Engineer: The target is an acyl carrier protein from an unclassified Streptomyces. The site is a mostly helical surface with adjoining loop residues, and the design is a 74-residue minibinder.

Target sequence: MVNAVADRIVNIITGKFVLDAETDAVITATTRFSDLEFDSLVLLELSVIVEQEFGARIDEKEMADADSVAGVVALIQERQAA

Starting binder: SPYADYSPRRRAYLYLDDVKRAFEARGAVAEIGLDDEREIFSLEVRRGGRTRRYLVPEPEAEAASRELMRIALQ

Modelled complex:
């Protein structure tokens, strides 16, 4: 499966939301948002970015339920195919 | 409303994001926060050496954003 969408979202999360240079953690498509302790504001920001980049409207609750970039990509693919 | 098709929380965020951008366009530093439990947004603005923090309950975001926009454009 092509992962260009996943890679793009991982890059956005790494560059915008990963908090400090003291972590060596690598963010991947399966890293859970809950493990990153994303709050509702971060998920709102991600919702806006995903709509801007991919045209897919995914609200913050759906972002929380997806809980990973892989889950978000699945939603994007559903909504682009419709 | 340009945001009528969004959920109420996302509409509130988008109204405040417009205000944040207006402040930033005029040289301010502006940050949005959210107290999720209380459903209260905040906008913290630093301009001209002064810091102001505005509290905006989610249901009031549209009306509050109009007033905050006037402040941003002063």
């Amino acid at each position: 499966m092509v992962n260009a969408v996943a890679d793009r979202i991982v890059n956005i999360i790494t560059g915008k939301f990963v908090l400090d240079a003291e972590t060596d953690a690598v963010i991947t498509a399966t890293t859970r948002f809950s493990d990153l302790e994303f709050d509702s504001l971060v998920l709102l920001e991600l919702s806006v970015i995903v709509e801007q980049e991919f045209g897919a409207r995914i609200d913050e609750k759906e972002m929380a339920d997806a809980d990973s970039v892989a889950g978000v990509v699945a939603l994007i693919q559903e909504r682009q195919a419709a | 409303s340009p945001y009528a098709d969004y959920s109420p929380r996302r509409r509130a965020y988008l109204y405040l994001d417009d205000v944040k951008r207006a402040f930033e366009a005029r040289g301010a530093v502006a940050e949005i926060g959210l107290d999720d439990e209380r459903e209260i947004f905040s906008l913290e603005v630093r301009r001209g050496g002064r810091t102001r923090r505005y509290l905006v309950p989610e249901p009031e975001a549209e009306a509050a954003s109009r007033e905050l926009m006037r402040i941003a454009l002063q």

How do they fit together?

Analyst: Every structure here is computed, and every effect on binding comes from a calculated interface score rather than a measurement. The target presents nonpolar Leu41, Leu44 and Val48 among Ser40, Ser47, Arg57 and several acidic residues.

From the binder's first helix, Tyr13 lies against the target's Leu41, Leu44, Glu45 and Val48. Binder Arg9 and Arg10 both touch target Leu44, as does Phe41 from the binder's second strand. In a binder loop, Tyr6 meets target Glu51 and Arg57.

Engineer: What does D5E do, in the binder's opening loop?

Analyst: It is predicted to be neutral. Asp5 only grazes the target's Arg57, whereas the longer glutamate forms a salt bridge with it. Meanwhile, binder Arg9 loses its hydrogen bond to target Ser40, which may offset the gain. The starting design remains the current lead.

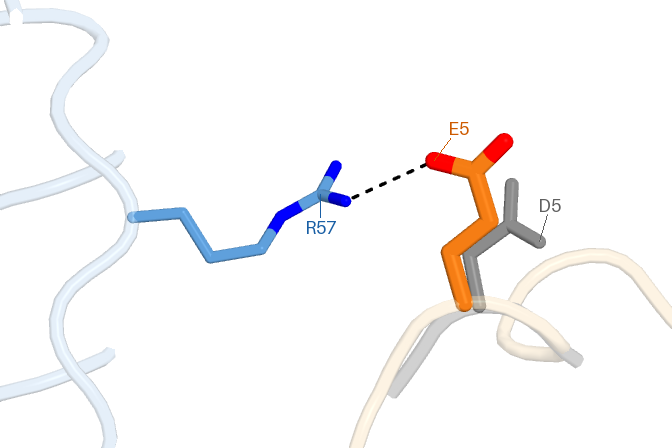
D5E beside target Arg57, with the old side chain in gray, the new one in orange and the target in blue. The close-ups each come from a single predicted structure, whose polar contacts are dashed; the description keeps to bonds found in a majority of the models.

Engineer: And Y13R, in the first helix?

Analyst: Predicted binding is weaker, so the change is dropped. The mutant has no reliable placement on the target, leaving arginine's contacts unknown. Tyrosine's broad ring probably suits the patch around target Leu41, Leu44 and Val48 better than a flexible, charged chain does.

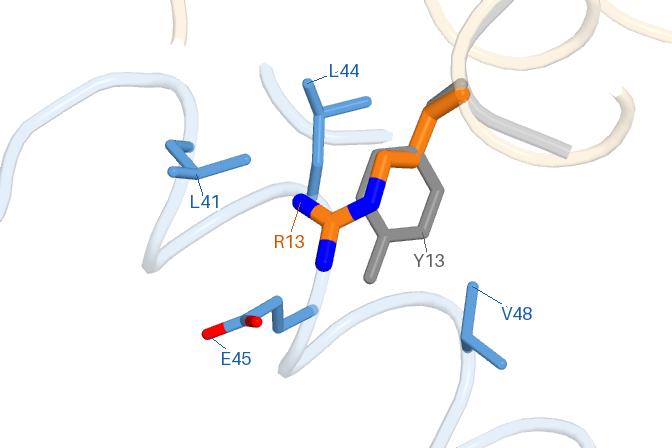
Y13R overlaid on the earlier design's pose, with target Leu41, Leu44, Glu45 and Val48.

Engineer: What about R9N together with Y13R?

Analyst: That pair is inferior to the current lead by the score. Again the bound arrangement is uncertain, so there is no telling whether the shorter asparagine keeps Arg9's contacts with target Ser40 and Leu44. Y13R is unfavorable by itself, and R9N's share is unclear.

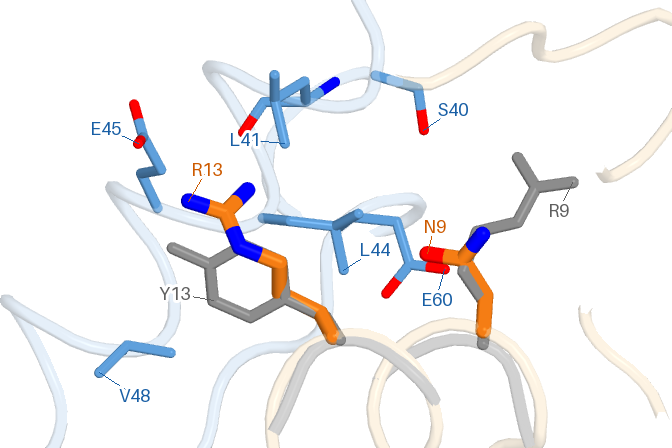
R9N and Y13R overlaid on the earlier design's pose, near target Ser40, Leu44, Val48 and Glu60.

Engineer: Suppose R9D reverses the charge at that helix position.

Analyst: Predicted affinity is about the same, and the current lead stands. Aspartate still touches target Leu44, but gives up the hydrogen bond to Ser40 and sits near the similarly charged Glu60. Binder Leu34 gains contact with target Leu41. A positive charge at position 9 seems dispensable.

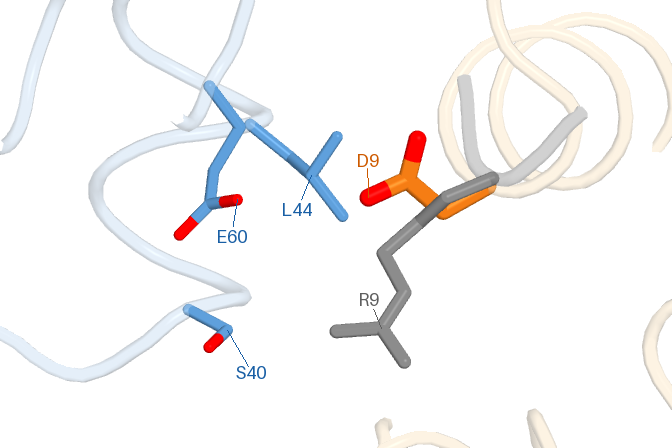
R9D with target Ser40, Leu44 and Glu60.

Engineer: How does a mutant with D5T in the loop and D17L in the first helix fare?

Analyst: Its predicted binding is far stronger, and it becomes the current lead. Thr5 hydrogen-bonds to target Arg57, which aspartate hardly reaches. Leu17 brushes target Val48, where Asp17 has no lasting contact. Binder Arg10 also gains contact with Val48 while losing its hydrogen bond to the backbone of target Ser47.

The new hydrogen bond could help, as could replacing a charge beside a nonpolar patch, but the two changes arrive together and neither can take the credit alone.

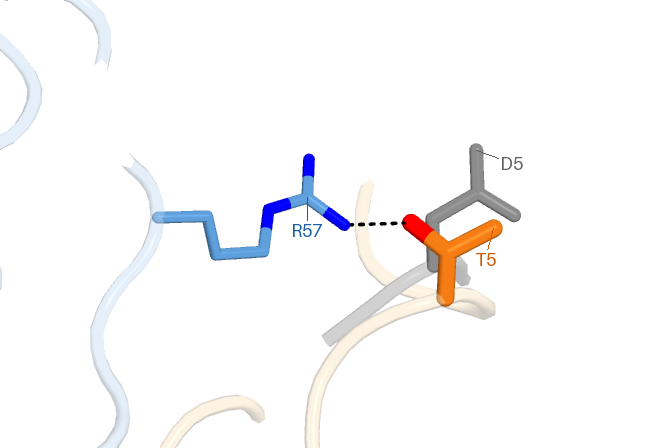
D5T with target Arg57.

Engineer: What if T5S follows?

Analyst: The score is essentially unchanged, so Thr5 stays. Serine keeps the hydroxyl and the hydrogen bond to target Arg57, and shows a backbone hydrogen bond to it too. Threonine's methyl group appears to matter little.

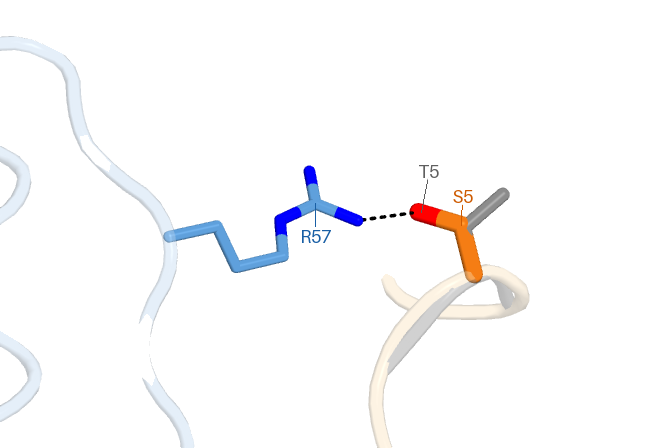
T5S with target Arg57.

Engineer: How about R10F, in the first helix?

Analyst: It is predicted to be beneficial and joins the current lead. Arg10 rests against the target's Leu44, Ser47 and Val48 and forms a salt bridge with Glu51. Phenylalanine keeps Leu44 and Ser47, gives up the others and reaches Asp59.

Elsewhere, binder Arg9 gains a salt bridge to target Glu60, and binder Leu34 eases away from target Ser40. The ring may fit this surface well enough to outweigh the lost charge pair, though the neighboring adjustments could also contribute.

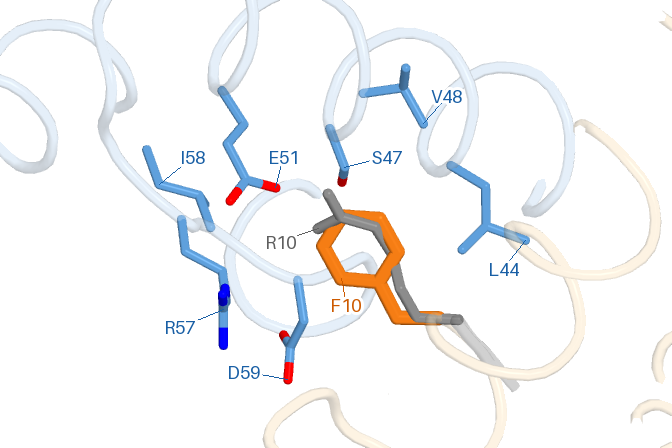
R10F among target Leu44, Ser47, Val48, Glu51 and Asp59.

Engineer: And the adjacent changes R9E and F10L?

Analyst: Together they are predicted to weaken binding, and neither is kept. Glu9 still touches target Leu44, but faces Glu60 with a like charge in place of a salt bridge. Leu10 meets the same residues as phenylalanine. Binder Thr5 loses a backbone hydrogen bond to target Arg57, although new packing appears at target Ser40 and Asp59.

Repulsion is plausible, yet R9D is tolerated in the starting design, so the loss of the ring may matter as well.

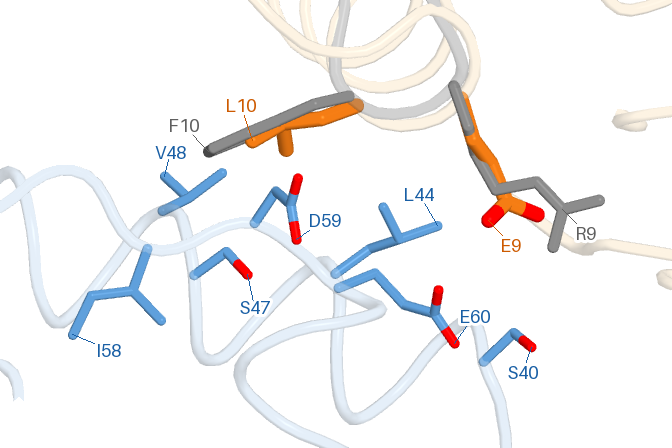
R9E and F10L near target Leu44, Ser47, Asp59 and Glu60.

Engineer: What happens with R9L plus Y13N?

Analyst: Predicted affinity is much lower, so the current lead holds. No dependable bound structure emerges. The mutant removes both Arg9, which pairs with target Glu60, and the ring covering the target's nonpolar patch, and this comparison cannot separate their effects.

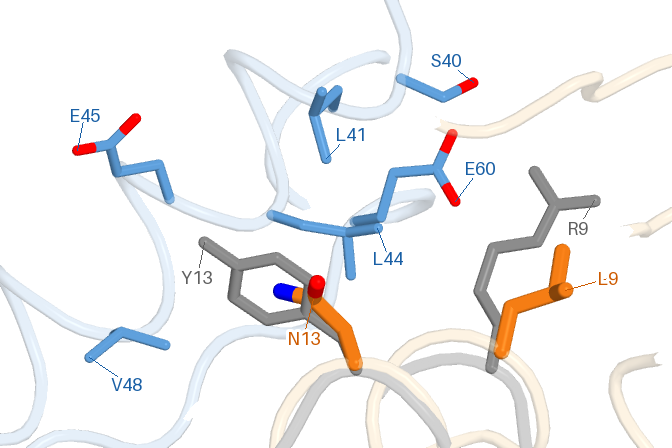
R9L and Y13N overlaid on the earlier design's pose, near target Leu41, Leu44, Val48 and Glu60.

Engineer: Take R21Q in the first helix with L34E in the first strand.

Analyst: That combination is predicted to be strongly deleterious and is set aside. Gln21 loses arginine's faint contact with target Val48 and Gln52. Glu34 hydrogen-bonds to target Ser40, replacing leucine's light touch on Ser40, Leu41 and Leu44.

Binder Arg9 and Phe10 also come off target Leu44, and binder Tyr13 off target Glu45. A carboxylate near the nonpolar patch might disturb the central packing, but R21Q cannot be excluded.

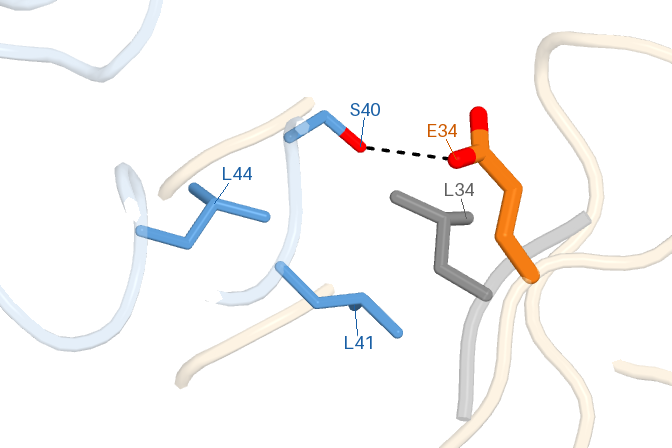
L34E with target Ser40, Leu41 and Leu44.

Engineer: What does Y13N do alone?

Analyst: Predicted binding is far weaker, so Tyr13 stays. The mutant cannot be placed with confidence. Asparagine is small and polar, and probably cannot cover target Leu41, Leu44 and Val48 as tyrosine does. Together with Y13R, this suggests a need for a large, uncharged packing surface.

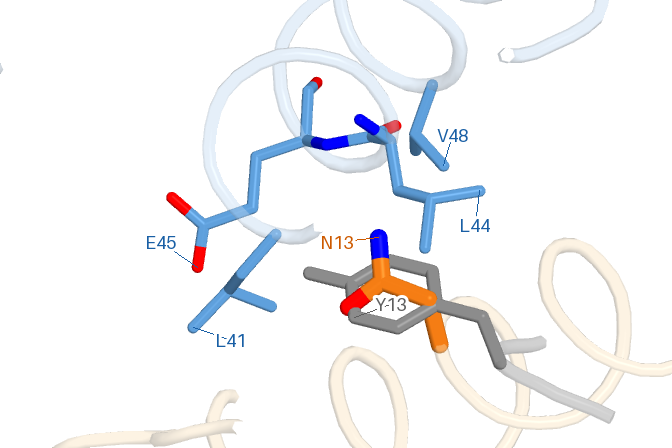
Y13N with target Leu41, Leu44, Glu45 and Val48.

Engineer: And F10K?

Analyst: It comes out about level by the score, and Phe10 is retained. Lysine keeps contact with target Leu44 and Ser47, trading Asp59 for a hydrogen bond to Ser47 and a salt bridge with Glu51. Binder Thr5 loses its backbone hydrogen bond to target Arg57, and binder Leu17 leaves target Val48.

A ring therefore seems optional here. The contacts do not explain why lysine matches phenylalanine when arginine, which also pairs with Glu51, falls short.

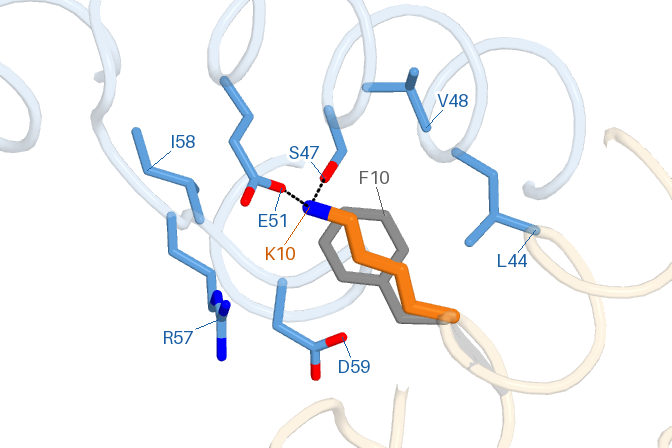
F10K among target Leu44, Ser47, Glu51 and Asp59.

Engineer: What about R9L by itself?

Analyst: This change is predicted to strengthen binding, and the mutant becomes the current lead. Leucine keeps contact with target Leu44 and lies against Glu60 without the salt bridge. Binder Ser7 now touches and hydrogen-bonds to target Asp59, and binder Leu34 settles against target Ser40.

Since arginine and aspartate perform alike earlier, nonpolar fit may count for more than charge here. The result also points to Y13N as the liability when it is paired with R9L.

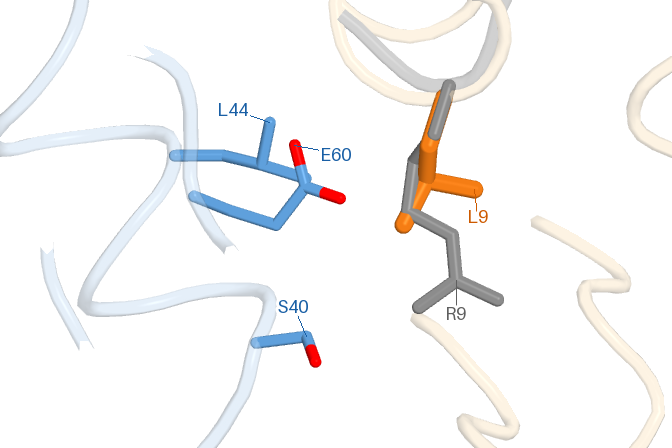
R9L with target Ser40, Leu44 and Glu60.

Engineer: With Leu9 in place, how does F10K compare?

Analyst: It is again predicted to be neutral, leaving the current lead as it is. Lysine makes the same trade, giving up target Asp59 for polar bonds to Ser47 and Glu51 while its hydrocarbon stretch presumably covers Leu44. Binder Ser7 switches its hydrogen bond from target Asp59 to Glu60.

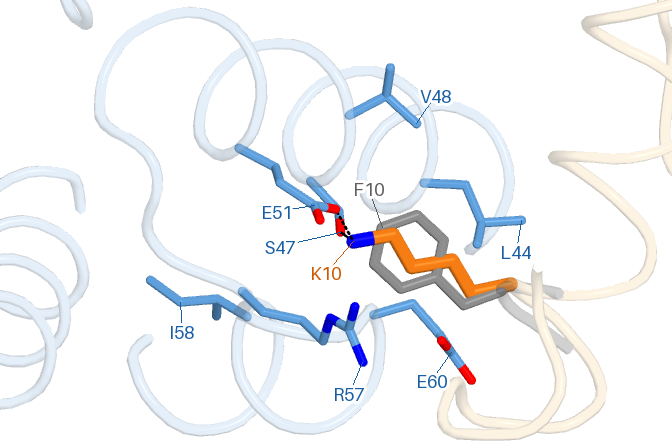
F10K among target Leu44, Ser47, Glu51 and Glu60.

Engineer: Farther along that helix, what does L17K do?

Analyst: It is far inferior by the score, so Leu17 remains. Lysine still touches target Val48 and adds a salt bridge with Glu45. Binder Tyr13 gains a hydrogen bond to that glutamate, while binder Ser7 loses its bond to target Asp59.

The contacts alone do not account for so large a drop. Stripping water from a charge beside Val48 may cost more than the salt bridge returns, which would also fit the poorer showing of the design with Asp17.

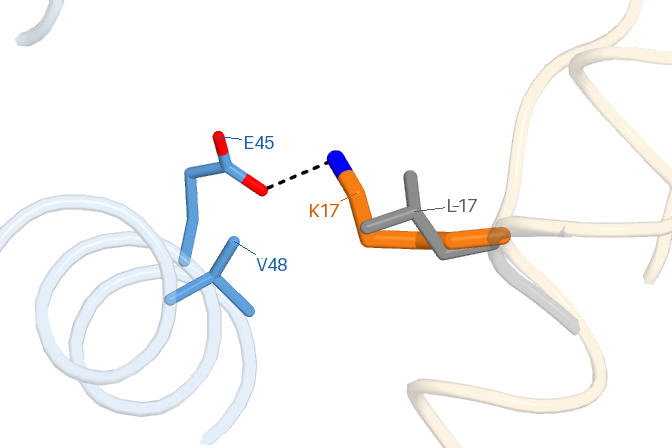
L17K with target Glu45 and Val48.

Engineer: And L34M, in the first strand?

Analyst: Predicted affinity is lower, and leucine is kept. Leu34 sits against both Ser40 and Leu41 of the target, while methionine retains only Ser40. Both side chains are nonpolar, so leucine's branched shape may be what fits against Leu41.

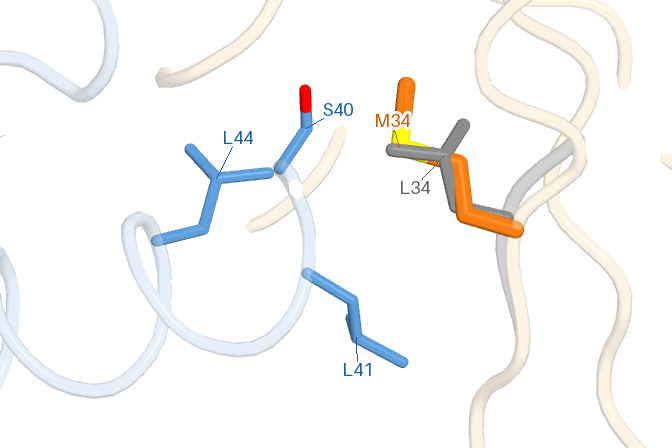
L34M with target Ser40, Leu41 and Leu44.

Engineer: What about D36E, in the loop after that strand?

Analyst: Predicted binding hardly moves, and Asp36 stays. Either acid touches target Ser40 and hydrogen-bonds to its side chain and backbone. The longer glutamate also approaches the like charge of target Asp39, while binder Tyr13 loses contact with target Glu45 and binder Leu34 with target Leu41. Those shifts carry no evident cost, so losing Leu41 may not be the whole explanation for L34M.

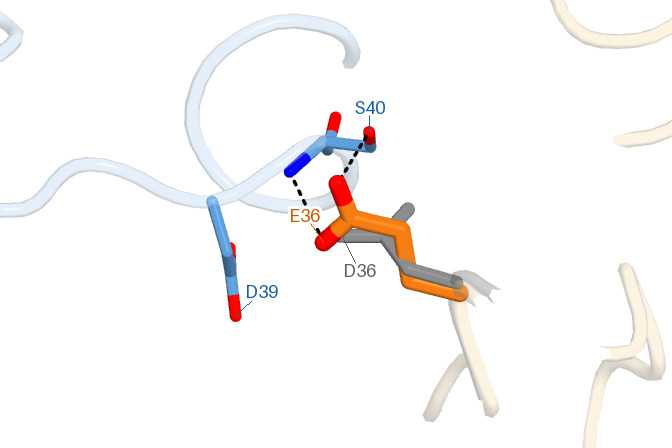
D36E with target Asp39 and Ser40.

Engineer: Which design is best overall?

Analyst: The one carrying D5T, R9L, R10F and D17L. Its predicted binding is far stronger than the starting design's, and its interface is modelled with confidence.

Final binder: SPYATYSPLFRAYLYLLDVKRAFEARGAVAEIGLDDEREIFSLEVRRGGRTRRYLVPEPEAEAASRELMRIALQ

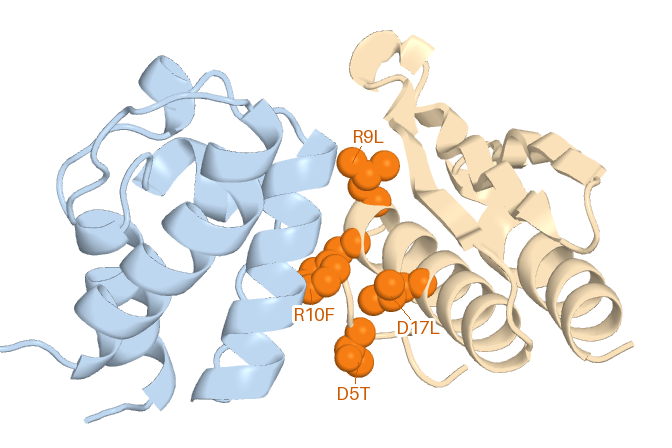
The final complex, with the target in pale blue, the binder in pale orange and the side chains that differ from the start as orange spheres.

Engineer: What does this target want from a binder?

Analyst: The predictions favor a largely nonpolar helix face over the target's Leu41, Leu44 and Val48. On the binder, that means tyrosine at 13, leucines at 9 and 17, and phenylalanine or lysine at 10, supported by Leu34 and Phe41 from the strands.

Around that center they favor hydrogen bonds: threonine or serine at binder position 5 for target Arg57, and either acid at 36 for target Ser40. Binder Tyr6 bonds to target Glu51 and Arg57, and binder Ser7 to target Asp59, although no mutant tests these positions or Phe41.

They argue against arginine or asparagine at 13, lysine at 17 and methionine at 34, and less certainly against glutamate at 34. Despite the site's many acidic residues, they do not favor giving up well-fitting nonpolar side chains just to gain salt bridges.